User: What surface does this minibinder cover on its target, the head-tail joining protein from Sphingobium?

Target sequence: MGLPTAGLATIHRTMADPIIYTGAGVAEKPITGIHSDVPADTFTGAGATARHVSFEIQYVDLPGTPAKGDLIVHSTGRWAVIDRGKDDSVGAWILSVAAA

Starting binder, 93 residues: SKKALKKALDKKYWRQTIKLFSGIVDLMPDKKDQKLLKKLFKKAKKKAKSAEELAKAAIYIVKKVAPGSMPPELYRKTLFWLKQMYYKIKRSN

Predicted complex (target, then binder):
Amino acid sequence: MGLPTAGLATIHRTMADPIIYTGAGVAEKPITGIHSDVPADTFTGAGATARHVSFEIQYVDLPGTPAKGDLIVHSTGRWAVIDRGKDDSVGAWILSVAAA
Amino acid sequence: SKKALKKALDKKYWRQTIKLFSGIVDLMPDKKDQKLLKKLFKKAKKKAKSAEELAKAAIYIVKKVAPGSMPPELYRKTLFWLKQMYYKIKRSN
Repeated sequence: MGLPTAGLATIHRTMADPIIYTGAGVAEKPITGIHSDVPADTFTGAGATARHVSFEIQYVDLPGTPAKGDLIVHSTGRWAVIDRGKDDSVGAWILSVAAA
Repeated sequence: SKKALKKALDKKYWRQTIKLFSGIVDLMPDKKDQKLLKKLFKKAKKKAKSAEELAKAAIYIVKKVAPGSMPPELYRKTLFWLKQMYYKIKRSN
């Protein structure tokens, strides 16, 4: 109950890209997600050799729980969810993906 | 032209950095800290000559004010969002 929802909504609107989501009870649903291609705390020697792509999607944008194999279409390509995490402090799923 | 595209992108990122920062201000629990963030960012907007400088300044400001003011998980997430904006700007330059 204590999350400052106006601030979180502003941040998501600013940072997020359009995506098409399939899974979690929906098929080809246009929503938004914050795309990340540079994982936190990864060393940067020869660049991001352990490249990690993720999407942050607000809980309120999906009626169900994301799962492995869910599909995300983004301007960078077609992605499949390989790991599901979450961050309750900001009310969002943190979905690790691989190229589908 | 290439010069016009870079100028348009810088203007876009400048505005996005301002919007991102305003969202972060709203996350601050303490009104005194909200006012301090606004004051420092107003000064940064006057001094910065590019979106990159503004985003870098925003990171610095949050590092100075947010520790001890917001929960550690939220602080880390706030820095993550600002760094994502900063790196996006750097890659476009």

Reply: It covers a largely nonpolar helical face of the target, including Gly7, Leu8, Ile11, Thr14 and Met15, together with neighbouring strands that carry Ser36, Glu56 and Asp87 and a loop bearing Val90. The binder meets this surface with its helices 1 and 4. All structures and outcomes discussed here are computed predictions, plausible but untested by experiment.

Each variant mutates the binder and is compared with the baseline, meaning the best design so far.

User: What does p.Ile24Met do?

Reply: It is predicted to be neutral. Ile24, in binder helix 1, only grazes the target's Ile11, and methionine does the same. One nonpolar side chain replaces another at a marginal contact, and the starting design remains the baseline.

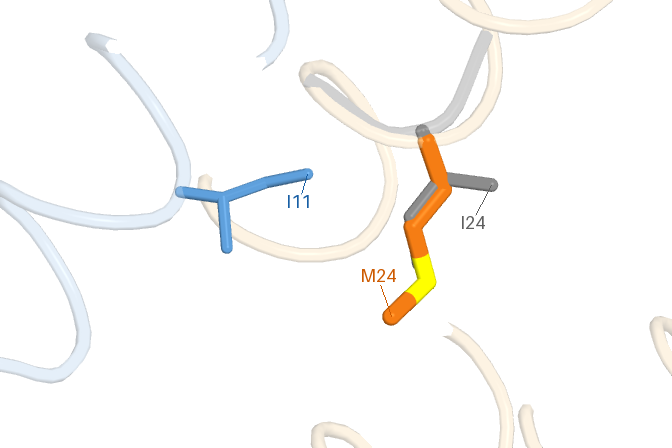
The p.Ile24Met site beside target Ile11, with the old side chain in gray, the new one in orange and the target in blue. Only one of the repeated predictions is pictured each time, with dashes for its possible hydrogen bonds; the text counts only contacts that most of the models share.

User: How about p.Lys19Ser?

Reply: This mutation is predicted to improve binding. The lysine in helix 1 only brushes target Thr10 and Thr14, whereas serine settles against Thr14 and hydrogen-bonds to it. An uncharged polar residue may fit against this threonine more readily than a long, charged one. Ser19 joins the baseline.

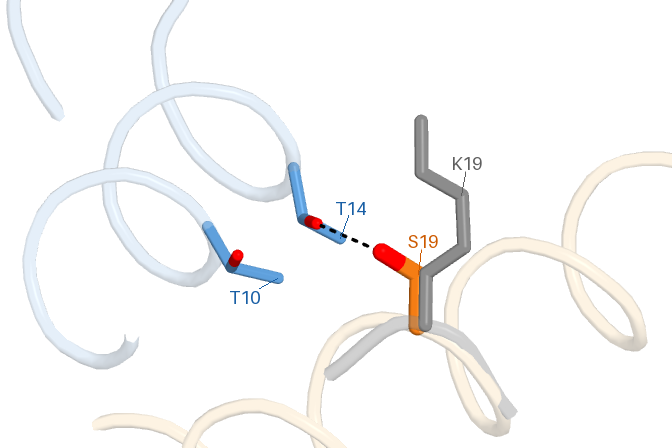
The p.Lys19Ser site with target Thr10 and Thr14.

User: And p.Leu20Phe, next door?

Reply: Predicted binding is reduced, so leucine stays. Leu20 rests against target Ile11 and Met15, and phenylalanine keeps those contacts while adding Thr14. Its surroundings shift, though. Binder Gln16, Leu27 and Trp81 gain contacts, but binder Ser19 and Asp26 lose their packing against target Thr14 and Gly7, respectively. The rigid ring may be too bulky for helix 1 to sit as before.

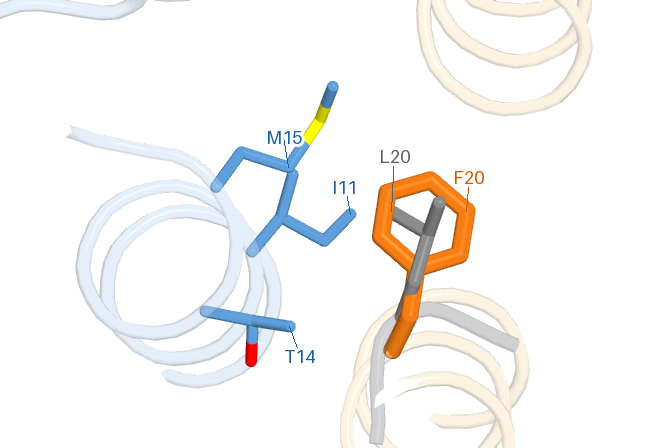
The p.Leu20Phe mutation alongside target Ile11, Thr14 and Met15.

User: What happens with p.Leu74Arg?

Reply: Predicted binding is essentially unchanged. Leu74, in helix 4, lies against target Leu3. Arginine instead meets target Pro4 and donates a hydrogen bond to the backbone of target Ser89. The new contacts may simply offset the old one, and the mutation is not carried forward.

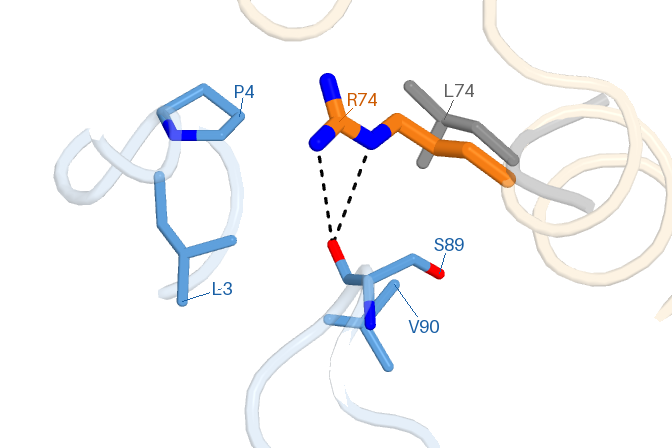
The p.Leu74Arg site with target Leu3, Pro4, Ser89 and Val90.

User: What about p.Lys77His?

Reply: It is predicted to be beneficial. Lys77, in helix 4, forms a salt bridge with target Glu56 and touches Val90. Histidine keeps the Val90 contact and fits against both Glu56 and Asp87 of the target, hydrogen-bonding to each. Its compact ring, with nitrogens facing different directions, seems well suited to bridging these carboxylates. The baseline now includes His77.

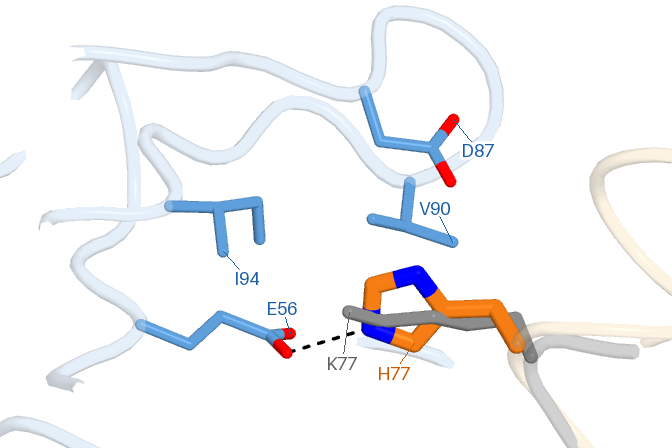
The p.Lys77His mutation among target Glu56, Asp87, Val90 and Ile94.

User: How does p.Trp81Arg fare?

Reply: This variant is predicted to impair binding. Trp81, in helix 4, lies against target Ile11, Glu56 and Val90 and hydrogen-bonds to Glu56. Arginine makes a salt bridge with Glu56 and touches Ile11, Met15 and Ile34, but gives up Val90. Among other losses, binder His77 no longer bonds to target Asp87. A charged group is probably a poor substitute for a broad ring in such nonpolar surroundings. Trp81 is kept.

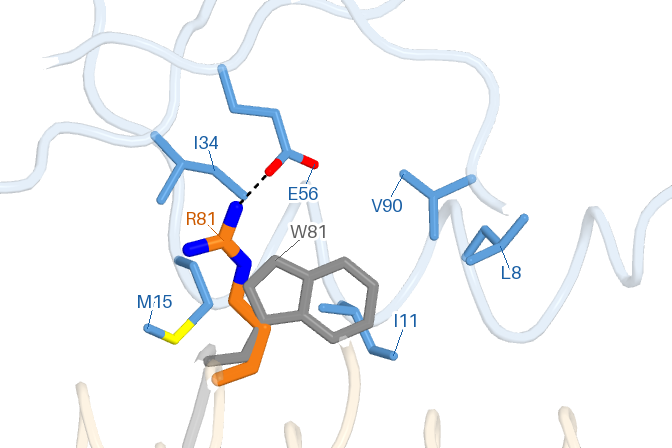
The p.Trp81Arg site with target Leu8, Ile11, Met15, Ile34, Glu56 and Val90.

User: What is the effect of p.Asp26Asn?

Reply: It is predicted to leave binding about the same. Asp26, in helix 1, sits against target Gly7, while asparagine only skims Gly7 and Pro4. The aspartate has no salt bridge to the target, which may be why its charge is dispensable. The baseline stands.

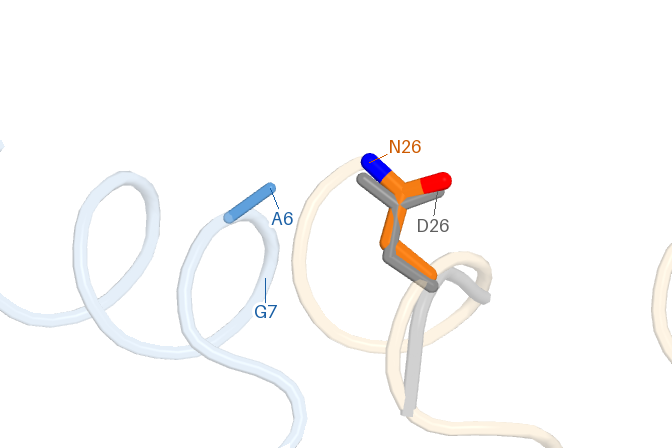
The p.Asp26Asn mutation near target Ala6 and Gly7.

User: And p.His77Leu?

Reply: That is predicted to be strongly deleterious. Leucine still touches target Val90, but loses histidine's packing and hydrogen bonds with target Glu56 and Asp87. Those acidic groups are left beside a side chain that cannot bond to them, a likely reason for the large drop. His77 stays.

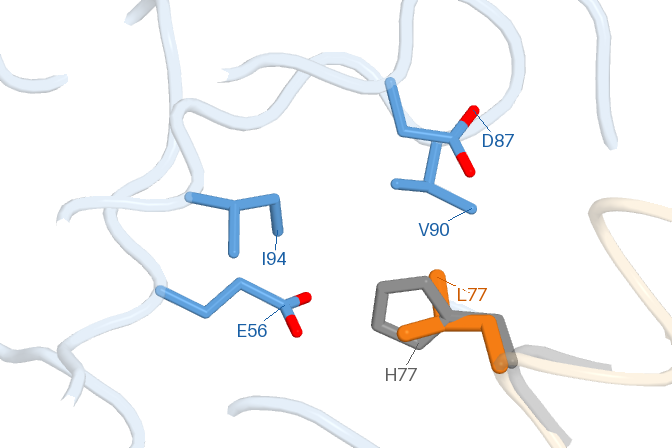
The p.His77Leu mutation among target Glu56, Asp87, Val90 and Ile94.

User: What comes of p.Gln84Thr?

Reply: Predicted binding is improved, and Thr84 enters the baseline. The glutamine in helix 4 rests against target Ser36. Threonine keeps that contact, hydrogen-bonds to Ser36 and also meets target Met15. Its hydroxyl and methyl groups plausibly suit this border between polar and nonpolar surface.

The shorter side chain may also let the helix settle closer: binder Trp81 now reaches target Met15, binder Tyr87 meets target Pro39, and binder Arg91 forms a salt bridge with target Asp37.

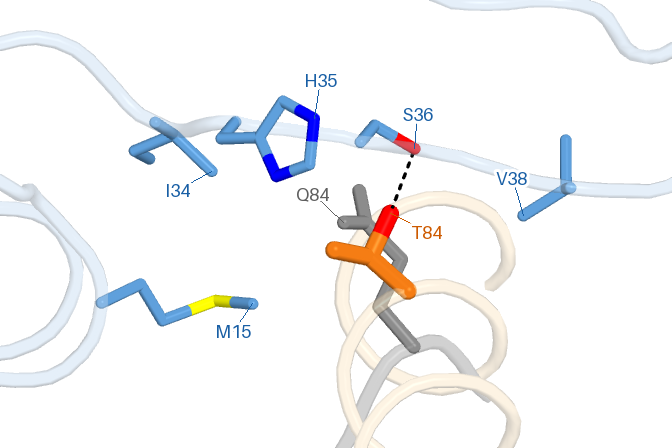
The p.Gln84Thr site with target Met15, Ile34, His35, Ser36 and Val38.

User: How about p.Glu73Arg?

Reply: The charge reversal is predicted to be neutral. Glu73, in helix 4, touches target Asp87, bringing negative charges together. Arginine keeps the contact and removes that pairing, but forms no salt bridge. Water may screen the repulsion enough that there is little to gain. Glu73 remains.

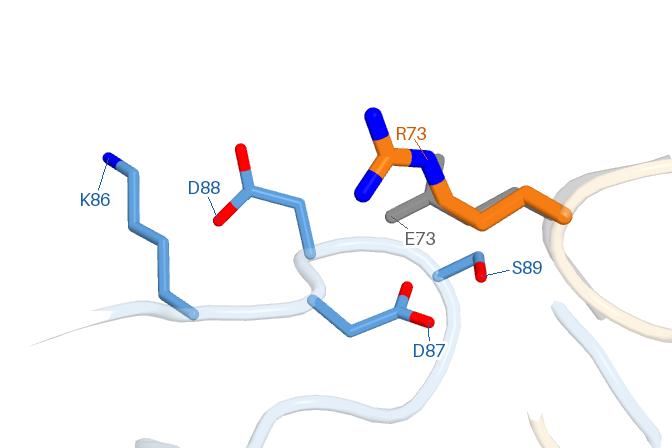
The p.Glu73Arg mutation beside target Lys86, Asp87, Asp88 and Ser89.

User: What does p.Leu20Trp do?

Reply: It is predicted to impair binding. Like leucine, tryptophan contacts target Ile11 and Met15. Binder Ile24 gains packing against Ile11, but binder Met85 loses its contact with Met15. Together with the phenylalanine variant, this suggests that the space suits leucine better than a larger aromatic group. The baseline keeps Leu20.

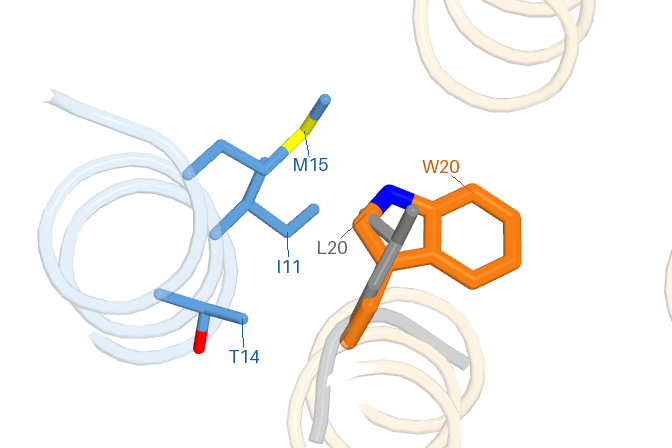
The p.Leu20Trp mutation alongside target Ile11, Thr14 and Met15.

User: And p.Arg91Asn?

Reply: Predicted binding is about the same. Arg91, near the end of helix 4, lies against target Asp37, with a salt bridge to its side chain and a hydrogen bond to its backbone. Asparagine hardly reaches Asp37. However, the arginine also sits near the target's positive Arg51, so lost attraction and relieved repulsion may cancel. Arg91 is retained.

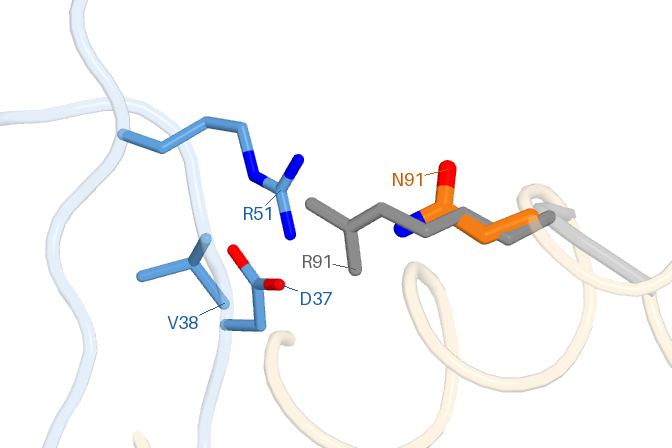
The p.Arg91Asn site with target Asp37, Val38 and Arg51.

User: What about p.Lys83Arg?

Reply: This swap is predicted to be neutral and is not adopted. Lys83, in helix 4, makes only glancing contact with target Val38, while arginine leans on target Thr42. Elsewhere, binder Glu73 loses contact with target Asp87. The positive charge is preserved, and these peripheral changes seem to matter little.

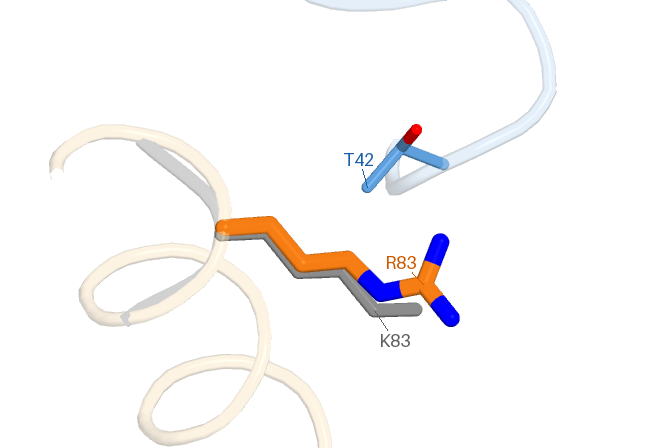
The p.Lys83Arg mutation near target Thr42.

User: How does p.Ser19Gln fare?

Reply: It leaves predicted binding essentially unchanged. Glutamine stays against target Thr14 but lacks serine's hydrogen bond to it. This suggests that serine's advantage over lysine comes from closer contact or removal of the charge, more than from that bond. Ser19 stays in the baseline.

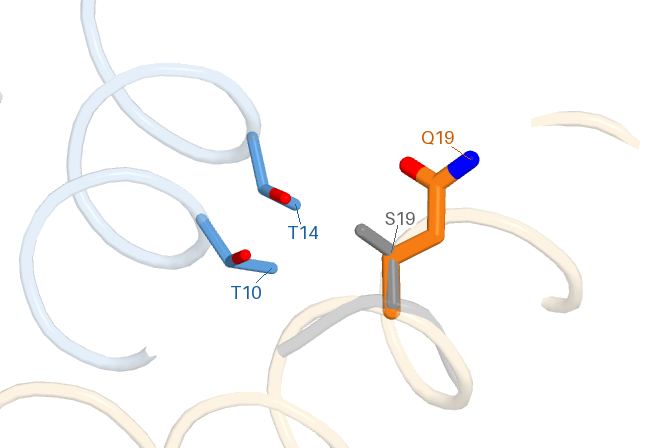
The p.Ser19Gln site with target Thr10 and Thr14.

User: What happens with p.Tyr87Phe?

Reply: The mutation is predicted to be neutral. From helix 4, either ring lies against target Val38 and Pro39, so the tyrosine hydroxyl appears to add little to this nonpolar contact. Tyr87 is kept.

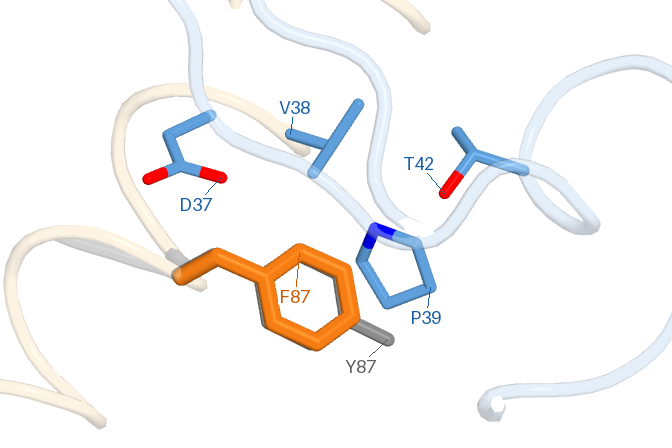
The p.Tyr87Phe mutation beside target Asp37, Val38, Pro39 and Thr42.

User: And p.Ser19Thr?

Reply: No appreciable change in binding is predicted. Threonine maintains the contact with target Thr14 but, despite its hydroxyl, does not reproduce serine's hydrogen bond. Binder Gln16 also loses touch with Thr14. The bond again looks dispensable, and the baseline is unaltered.

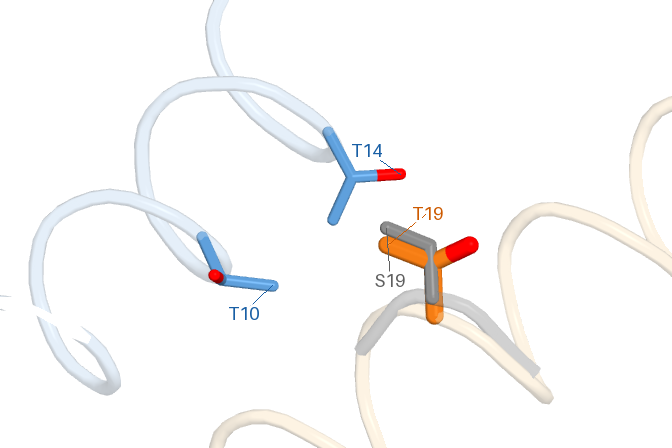
The p.Ser19Thr site with target Thr10 and Thr14.

User: What is the effect of p.Glu73Lys?

Reply: It is predicted to be neutral. Lysine touches target Asp87 as glutamate does, without the like-charge pairing but also without a salt bridge. As with arginine, charge here seems to count for little, and Glu73 remains.

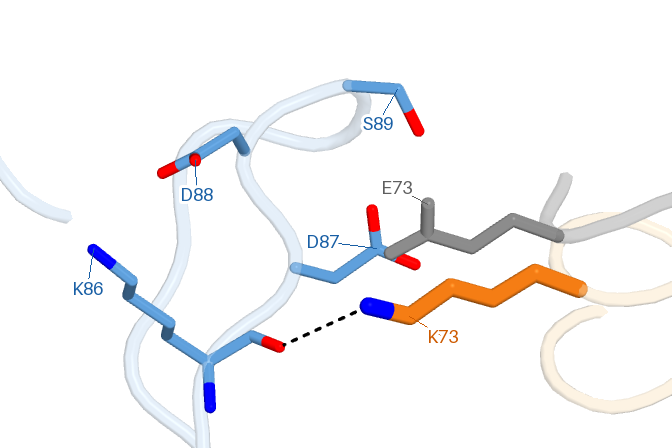
The p.Glu73Lys mutation beside target Lys86, Asp87, Asp88 and Ser89.

User: Which design is best overall?

Reply: The one carrying p.Lys19Ser/p.Lys77His/p.Gln84Thr. Its predicted binding is greatly improved over the start, and its interface is modelled with confidence.

Final sequence: SKKALKKALDKKYWRQTISLFSGIVDLMPDKKDQKLLKKLFKKAKKKAKSAEELAKAAIYIVKKVAPGSMPPELYRHTLFWLKTMYYKIKRSN

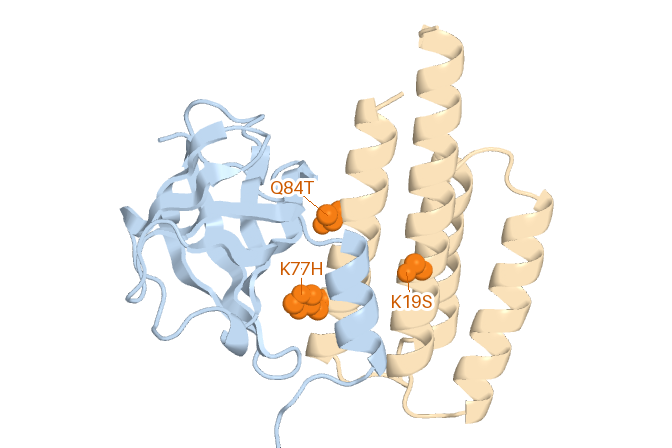
The whole final complex, with the target in pale blue, the binder in pale orange and the side chains changed by p.Lys19Ser/p.Lys77His/p.Gln84Thr as orange spheres.

User: So what does this target want from a binder?

Reply: The predictions favor a nonpolar centre bordered by well-fitted polar side chains. Binder Leu20 and Trp81, supported by Leu27 and Met85, cover the target's Leu8, Ile11 and Met15. At binder position 77, histidine is preferred, bridging target Glu56 and Asp87. At position 84, threonine serves both target Ser36 and Met15. At position 19, an uncharged polar residue against target Thr14 is favored, with serine, glutamine and threonine about equal.

Binder positions 24, 26, 73, 74, 83, 87 and 91 tolerate the substitutions tried, with no predicted gain. The changes to avoid are bulky aromatics at 20, arginine in place of tryptophan at 81 and, above all, a nonpolar residue such as leucine at 77, where it faces the target's acidic side chains.